# A helical minibinder against TsaE, one side chain at a time

The starting design is a 65-residue minibinder that rests two helices against TsaE, a tRNA threonylcarbamoyladenosine biosynthesis protein from Flavobacteriales. All structures here are computed, and every effect on binding is a model's judgment of the predicted interface, not a measurement.

Target sequence: MNLNYSLKEINLASEFIISNSKTNCFLFFGPVGIGKTTLIKELCTDLGVKDLVSSPTFSIINKYKTNNDFIYHMDLFRLEKVDEITDAGIIEYLDKGKKLIIEWPEILLENFNFNCTKINMEIIDEKTRKLHLKNEFF

Starting design: MSLVEQYDEALQLAIKTAERLVEAIRNGSSDQKIDAIAARLKYLIQYLEYFKKQIIEQARRELGQ

Folding the sequences together gives this model.
């Protein structure tokens, strides 16, 4: 499923993700500078997060409170080995159906099959982005 | 971390990812695994280009260019 949107329409992109996602696990892909962090912040706001949203550091997992639940935001950029995934407890979050936002998710896809919503971002032109959403079930 | 240190970190991750890609191919790993490693390598290369540009821009600003 595809949406073209301008950076002024970031709220429409977030609504599109919420309306079309069929899993609790959001995987974000896209080139540097595309506005991935801006979209994640908007998504978190629309999901009820009041906390400051930023990419996780060495903690690997940031936990944000919503009205009814929690969102777990992960950045797997620095992970190199599957043992680091298991030691961080990421598999338990996947198995429990926790609401996850995962940046740099490739190391998970290298090693595991899991239900997820893939969000691929592309640059169309200076002001326009394309969002491709795909739900995958295993 | 400085821009150069961030560049170096991304470079080391890219080297290790390339090594994993070669090993995965040699071991006859699944298409899913190979594709995921290749995608990570692609994004790391893009990240290196981004930091290269930022390093150049910062150096030019410091020299008043």
């Amino acid at each position: 499923m595809n949406l073209n949107y301008s950076l002024k329409e970031i709220n429409l992109a977030s609504e599109f993700i919420i309306s079309n996602s069929k899993t609790n696990c959001f995987l974000f892909f896209g080139p540097v500078g595309i506005g991935k962090t801006t979209l994640i912040k908007e998504l978190c706001t629309d999901l009820g997060v009041k906390d400051l949203v930023s990419s996780p550091t060495f903690s690997i997992i940031n936990k944000y409170k919503t009205n009814n639940d929690f969102i777990y935001h992960m950045d797997l950029f620095r992970l190199e080995k599957v043992d680091e995934i298991t030691d961080a407890g990421i598999i338990e979050y996947l198995d429990k159906g926790k609401k996850l936002i995962i940046e740099w998710p490739e190391i998970l896809l290298e090693n595991f099959n899991f239900n997820c919503t893939k969000i691929n971002m592309e640059i169309i032109d200076e002001k326009t982005r394309k969002l491709h959403l795909k739900n995958e079930f295993f | 971390m400085s821009l150069v240190e961030q560049y170096d970190e991304a470079l080391q991750l890219a080297i290790k990812t390339a090594e994993r890609l070669v090993e995965a191919i040699r071991n006859g790993s699944s298409d899913q695994k190979i594709d995921a490693i290749a995608a990570r390598l692609k994004y790391l290369i893009q990240y290196l280009e981004y930091f290269k540009k930022q390093i150049i821009e910062q150096a030019r600003r410091e020299l008043g260019q």

The binder's first helix supplies the salt bridges: Glu9, Lys16 and Arg20 pair with the target's Arg78, Glu80 and Glu110, respectively. Between them, binder Leu13 lies against target Phe77 and Glu80.

The second helix covers more ground. Its early turns, from Gln32 to Arg40, sit along the target's Glu106, Leu109 and Glu110. Farther on, binder Tyr43, Leu44, Tyr47 and Tyr50 cover a largely nonpolar surface formed by target Phe29, Gly30, Val32, Phe77 and Trp104.

Each mutant makes one change to the current lead, the best design so far, and is compared with it.

## Facing the target's Glu80 and Glu106

Lys16Glu, in the first helix, is predicted to diminish binding sharply. The lysine forms a salt bridge with target Glu80, and with glutamate in its place the binder has no reliably modelled position. The likely cause is that an attraction has become a repulsion between two acids. The starting design remains the current lead.

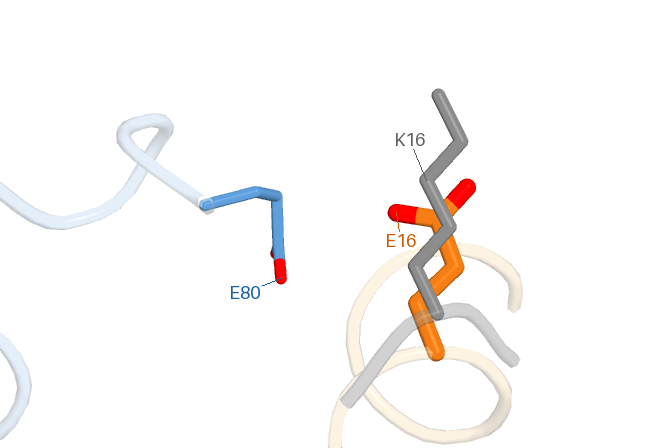
Lys16Glu beside target Glu80, with the old side chain in gray, the new one in orange and the target's residues in blue. Dashes in these pictures mark polar contacts in a single prediction; some don't hold up in repeat predictions, and the text doesn't count them.

Ala39Thr, in the second helix, is predicted to boost binding greatly. Alanine only grazes target Glu106, whereas threonine settles against it. The slightly larger, branched side chain seems to fill space that a methyl group leaves open. This mutant becomes the current lead.

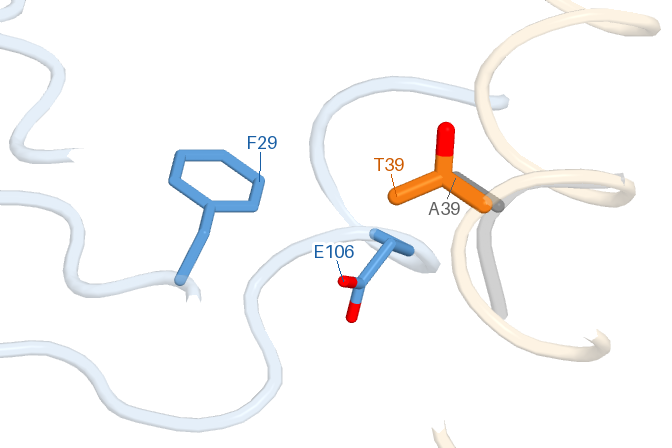
Ala39Thr with target Phe29 and Glu106.

## Around the target's Glu110

With Lys33Gln, early in the second helix, predicted binding diminishes steeply. Both side chains lie against target Glu110, so the contacts alone do not explain the result. One possibility is that lysine's positive charge suits this acidic area even without a salt bridge.

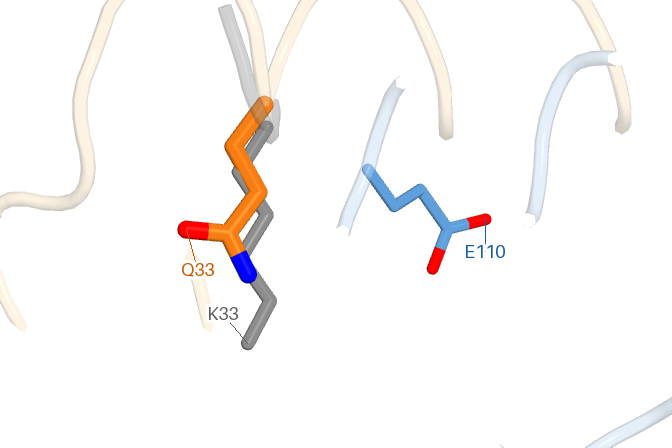
Lys33Gln next to target Glu110.

Lys33His is also expected to diminish binding by a wide margin. Lysine's contact with target Glu110 gives way to a complex too uncertain to interpret. Histidine, like glutamine, is shorter than lysine, and it is mostly uncharged at neutral pH, so both results suggest a need for reach, positive charge or both. Lys33 stays.

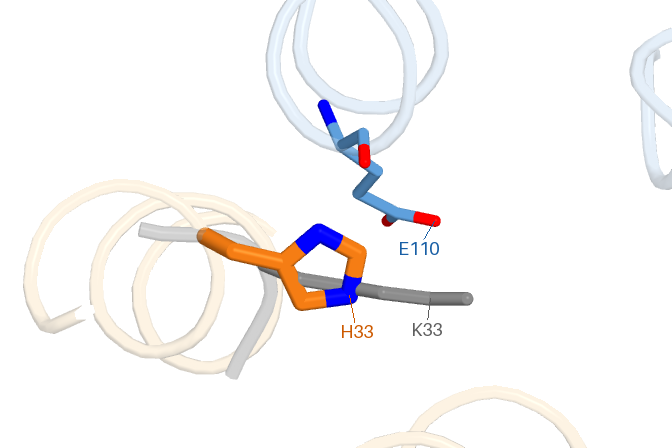
Lys33His next to target Glu110.

On the first helix, Arg20His is predicted to diminish binding heavily. In the current lead, arginine forms a salt bridge with target Glu110 and a hydrogen bond to the backbone of target Glu80. Histidine still touches Glu110 and hydrogen-bonds to it, but loses the salt bridge and the link to Glu80. It is probably too short to span both sites.

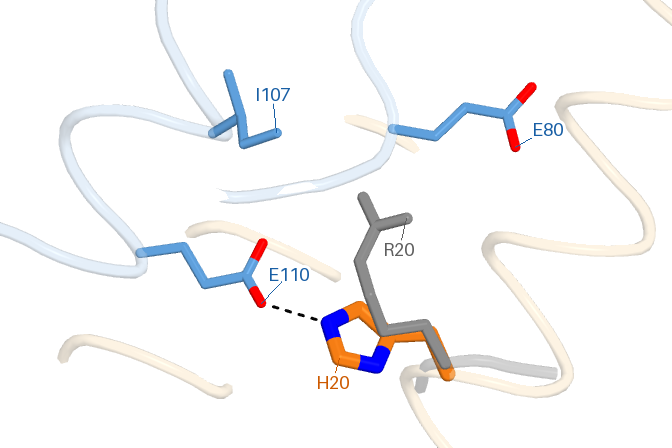
Arg20His among target Glu80, Ile107 and Glu110.

## The middle of the interface

Arg40Phe, midway along the second helix, is predicted to diminish binding severely. Arginine lies against target Glu106 and donates a hydrogen bond to the backbone of target Phe77, while the mutant cannot be placed with confidence. A phenyl ring offers neither a donor nor a positive charge, which plausibly makes it a poor match for this polar spot.

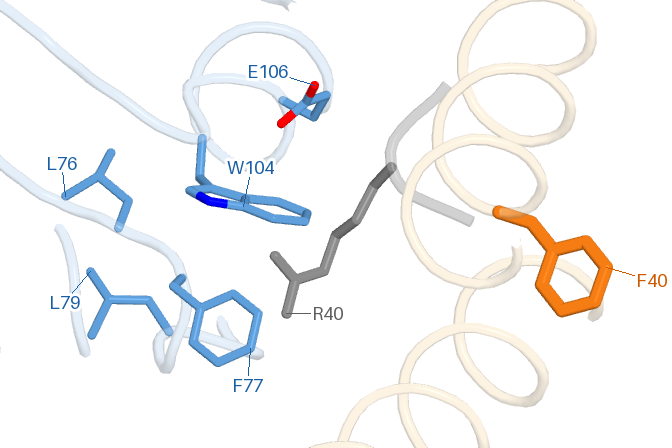
Arg40Phe laid onto the earlier design's pose, with target Leu76, Phe77, Leu79, Trp104 and Glu106.

One residue away, Thr39Glu diminishes predicted binding. Glutamate keeps the contact with target Glu106 and extends to target Phe29, but it also brings its negative charge close to that of Glu106. Repulsion may outweigh the added packing, and the current lead keeps its threonine.

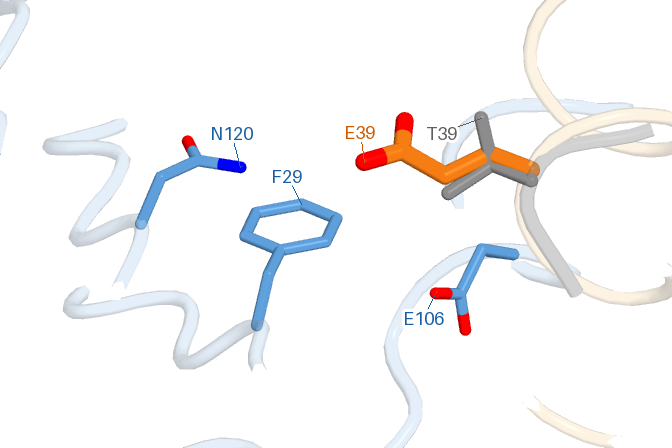
Thr39Glu with target Phe29, Glu106 and Asn120.

Back on the first helix, Lys16Arg is predicted to boost binding. Arginine packs against target Glu80 and forms a salt bridge with it, just as lysine does, while binder Arg20 loses its hydrogen bond to the Glu80 backbone. These contacts show no obvious gain, though arginine's broad guanidinium group may pair better with the carboxylate. Arg16 joins Thr39 in the current lead.

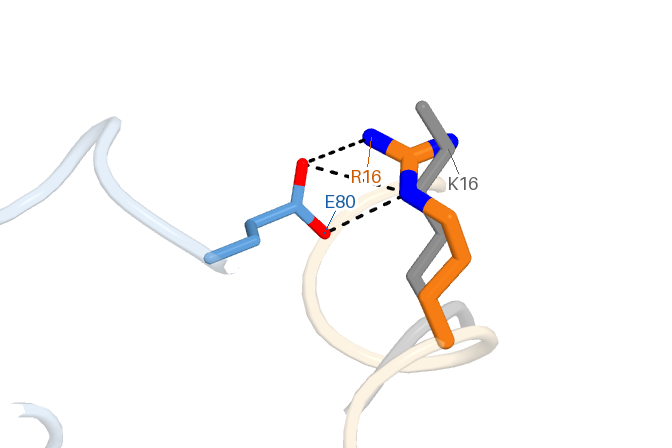
Lys16Arg facing target Glu80.

For Thr39His, the prediction is diminished binding. Histidine retains threonine's contact with target Glu106, adds a hydrogen bond to it and touches target Phe29. That looks like progress, so the contacts do not account for the outcome. The ring may simply be harder to accommodate than a compact side chain.

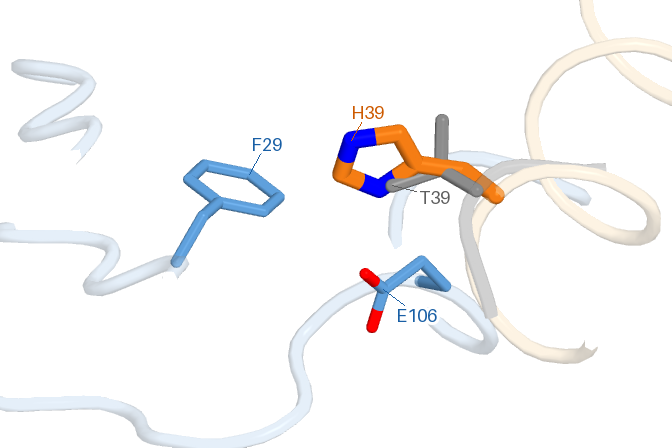
Thr39His with target Phe29 and Glu106.

Thr39Tyr is expected to diminish binding drastically. Although much larger than threonine, tyrosine makes only glancing contact with target Glu106. Its ring presumably cannot use the space that threonine occupies, so extra bulk ends up providing less packing.

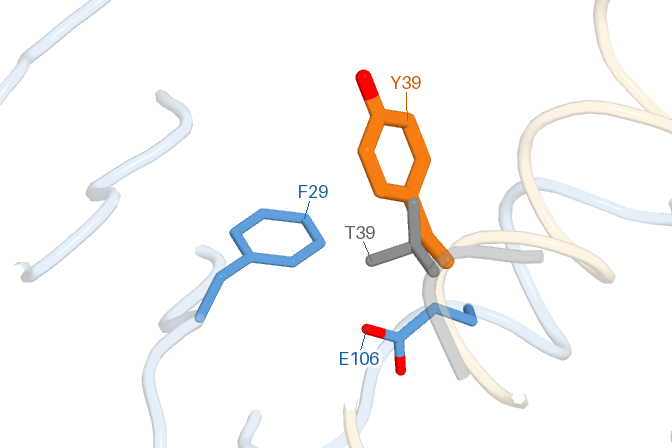
Thr39Tyr with target Phe29 and Glu106.

## Along the contact faces of both helices

Leu44Ala, in the second helix, is predicted to diminish binding sharply. Leucine nestles against the aromatic rings of target Phe77 and Trp104, and with alanine the model finds no dependable arrangement for the complex. Trimming the side chain to a methyl group probably leaves a gap in this hydrophobic patch.

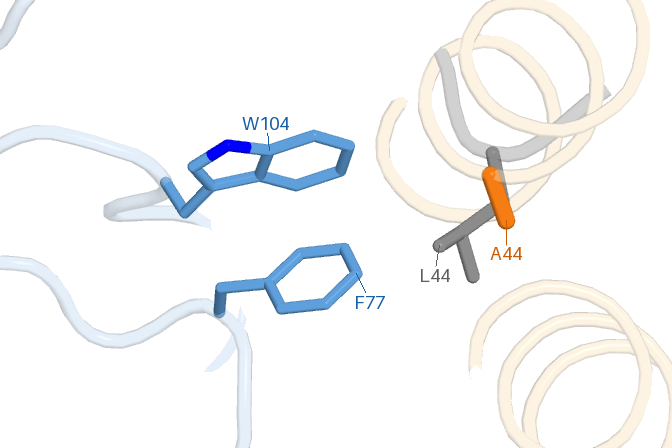
Leu44Ala laid onto the earlier design's pose, with target Phe77 and Trp104.

Two turns earlier, Ala36Leu diminishes modelled binding. Alanine sits against target Leu109 and Glu110, and leucine adds target Glu106 to those neighbors. However, binder Gln32 loses its hydrogen bonds to target Asn113 and to the backbone of target Leu109 and Phe112. The larger residue may act as a wedge, gaining contact locally while displacing the end of the helix.

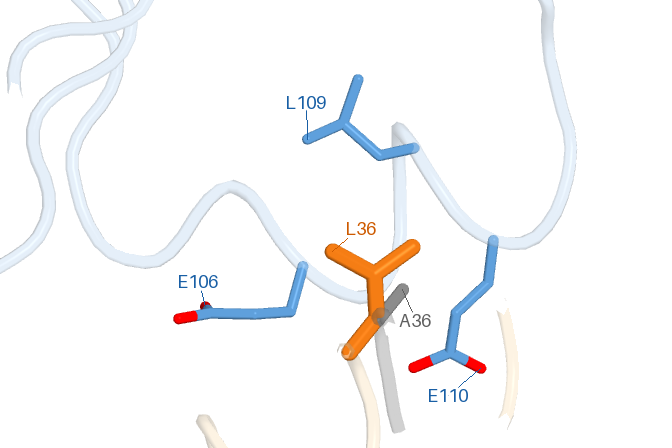
Ala36Leu against target Glu106, Leu109 and Glu110.

Thr39Lys is predicted to diminish binding. Lysine still lies against target Glu106, and it now touches target Phe29 and hydrogen-bonds to target Asn120, while binder Gln46 meets target Pro31. Nothing in those gains explains the decline. Since acidic, basic and aromatic replacements all trail threonine, size and shape seem to matter more here than charge.

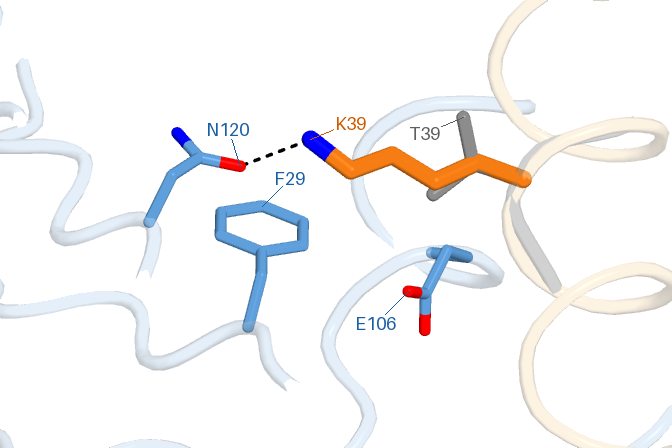
Thr39Lys with target Phe29, Glu106 and Asn120.

With Arg16Trp in the first helix, binding is expected to diminish greatly. Tryptophan cannot reproduce arginine's salt bridge to target Glu80, and the mutant's placement on the target becomes uncertain. Taken with the lysine and glutamate versions, this suggests that position 16 needs a positive charge. Arg16 stays.

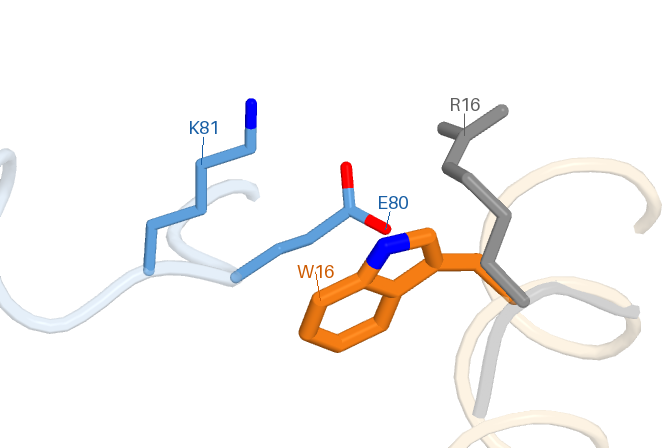
Arg16Trp laid onto the earlier design's pose, with target Glu80 and Lys81.

## At the target's Val32 loop

Tyr47Ser, farther along the second helix, is predicted to boost binding. In the current lead, tyrosine rests on target Val32 and Phe77. Serine gives up Phe77 but stays against Val32 and hydrogen-bonds to its backbone. Nearby, binder Tyr43 gains a hydrogen bond to target Asn120, binder Gln46 meets target Pro31, and binder Tyr50 reaches target Gly33. The small side chain may let this part of the helix settle closer to the loop. Ser47 is carried into the current lead.

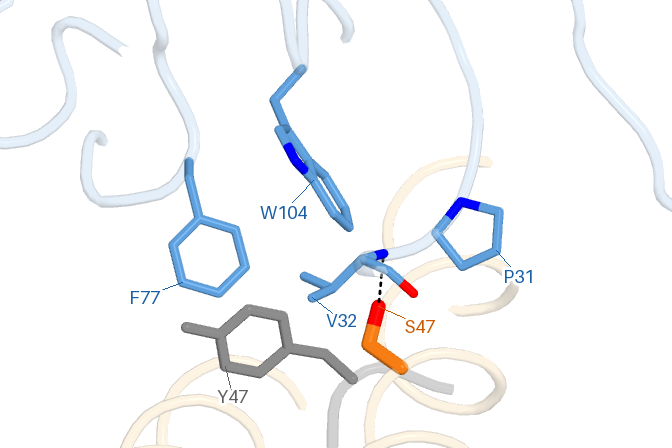
Tyr47Ser among target Pro31, Val32, Phe77 and Trp104.

Ser47Glu is predicted to diminish binding steeply. Glutamate preserves both the packing and the backbone hydrogen bond with target Val32, and also touches target Pro31. Elsewhere, binder Glu9 picks up target Phe77 and binder Thr39 picks up target Phe29. The contacts give no clear reason for the drop, but holding a longer, charged side chain against a mostly nonpolar surface could be costly. Serine is kept.

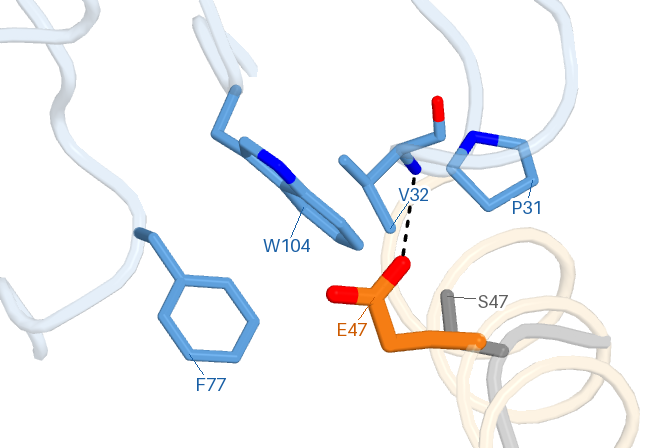
Ser47Glu among target Pro31, Val32, Phe77 and Trp104.

## The whole interface

The best design of the series combines Ala39Thr, Lys16Arg and Tyr47Ser, which together are predicted to boost binding greatly over the start. Its interface is modelled with confidence.

Final design: MSLVEQYDEALQLAIRTAERLVEAIRNGSSDQKIDAIATRLKYLIQSLEYFKKQIIEQARRELGQ

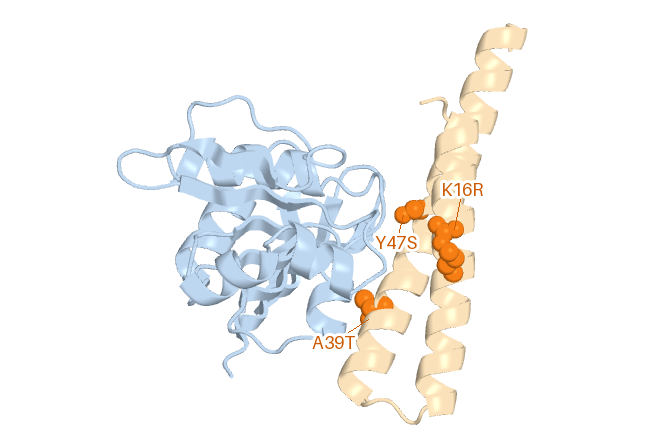
The final complex, with the target in pale blue, the binder in pale orange and the changed side chains Arg16, Thr39 and Ser47 as orange spheres.

Opposite the target's acidic Glu80, Glu106 and Glu110, the predictions favor long, positively charged binder side chains: arginine at 16, 20 and 40, and lysine at 33. Every acidic, neutral or aromatic replacement tried at these positions is predicted to diminish binding sharply. Against target Phe77 and Trp104, the hydrophobic bulk of binder Leu44 is strongly preferred to alanine.

Elsewhere on the binder, the predictions favor compact residues: alanine at 36, which leaves Gln32's hydrogen bonding in place, threonine at 39 against target Glu106, and serine at 47 beside the backbone of target Val32. They argue against larger side chains at all three positions, especially tyrosine at 39 and glutamate at 47, and against shrinking 39 to alanine. At these sites, a good fit appears to count for more than extra contacts.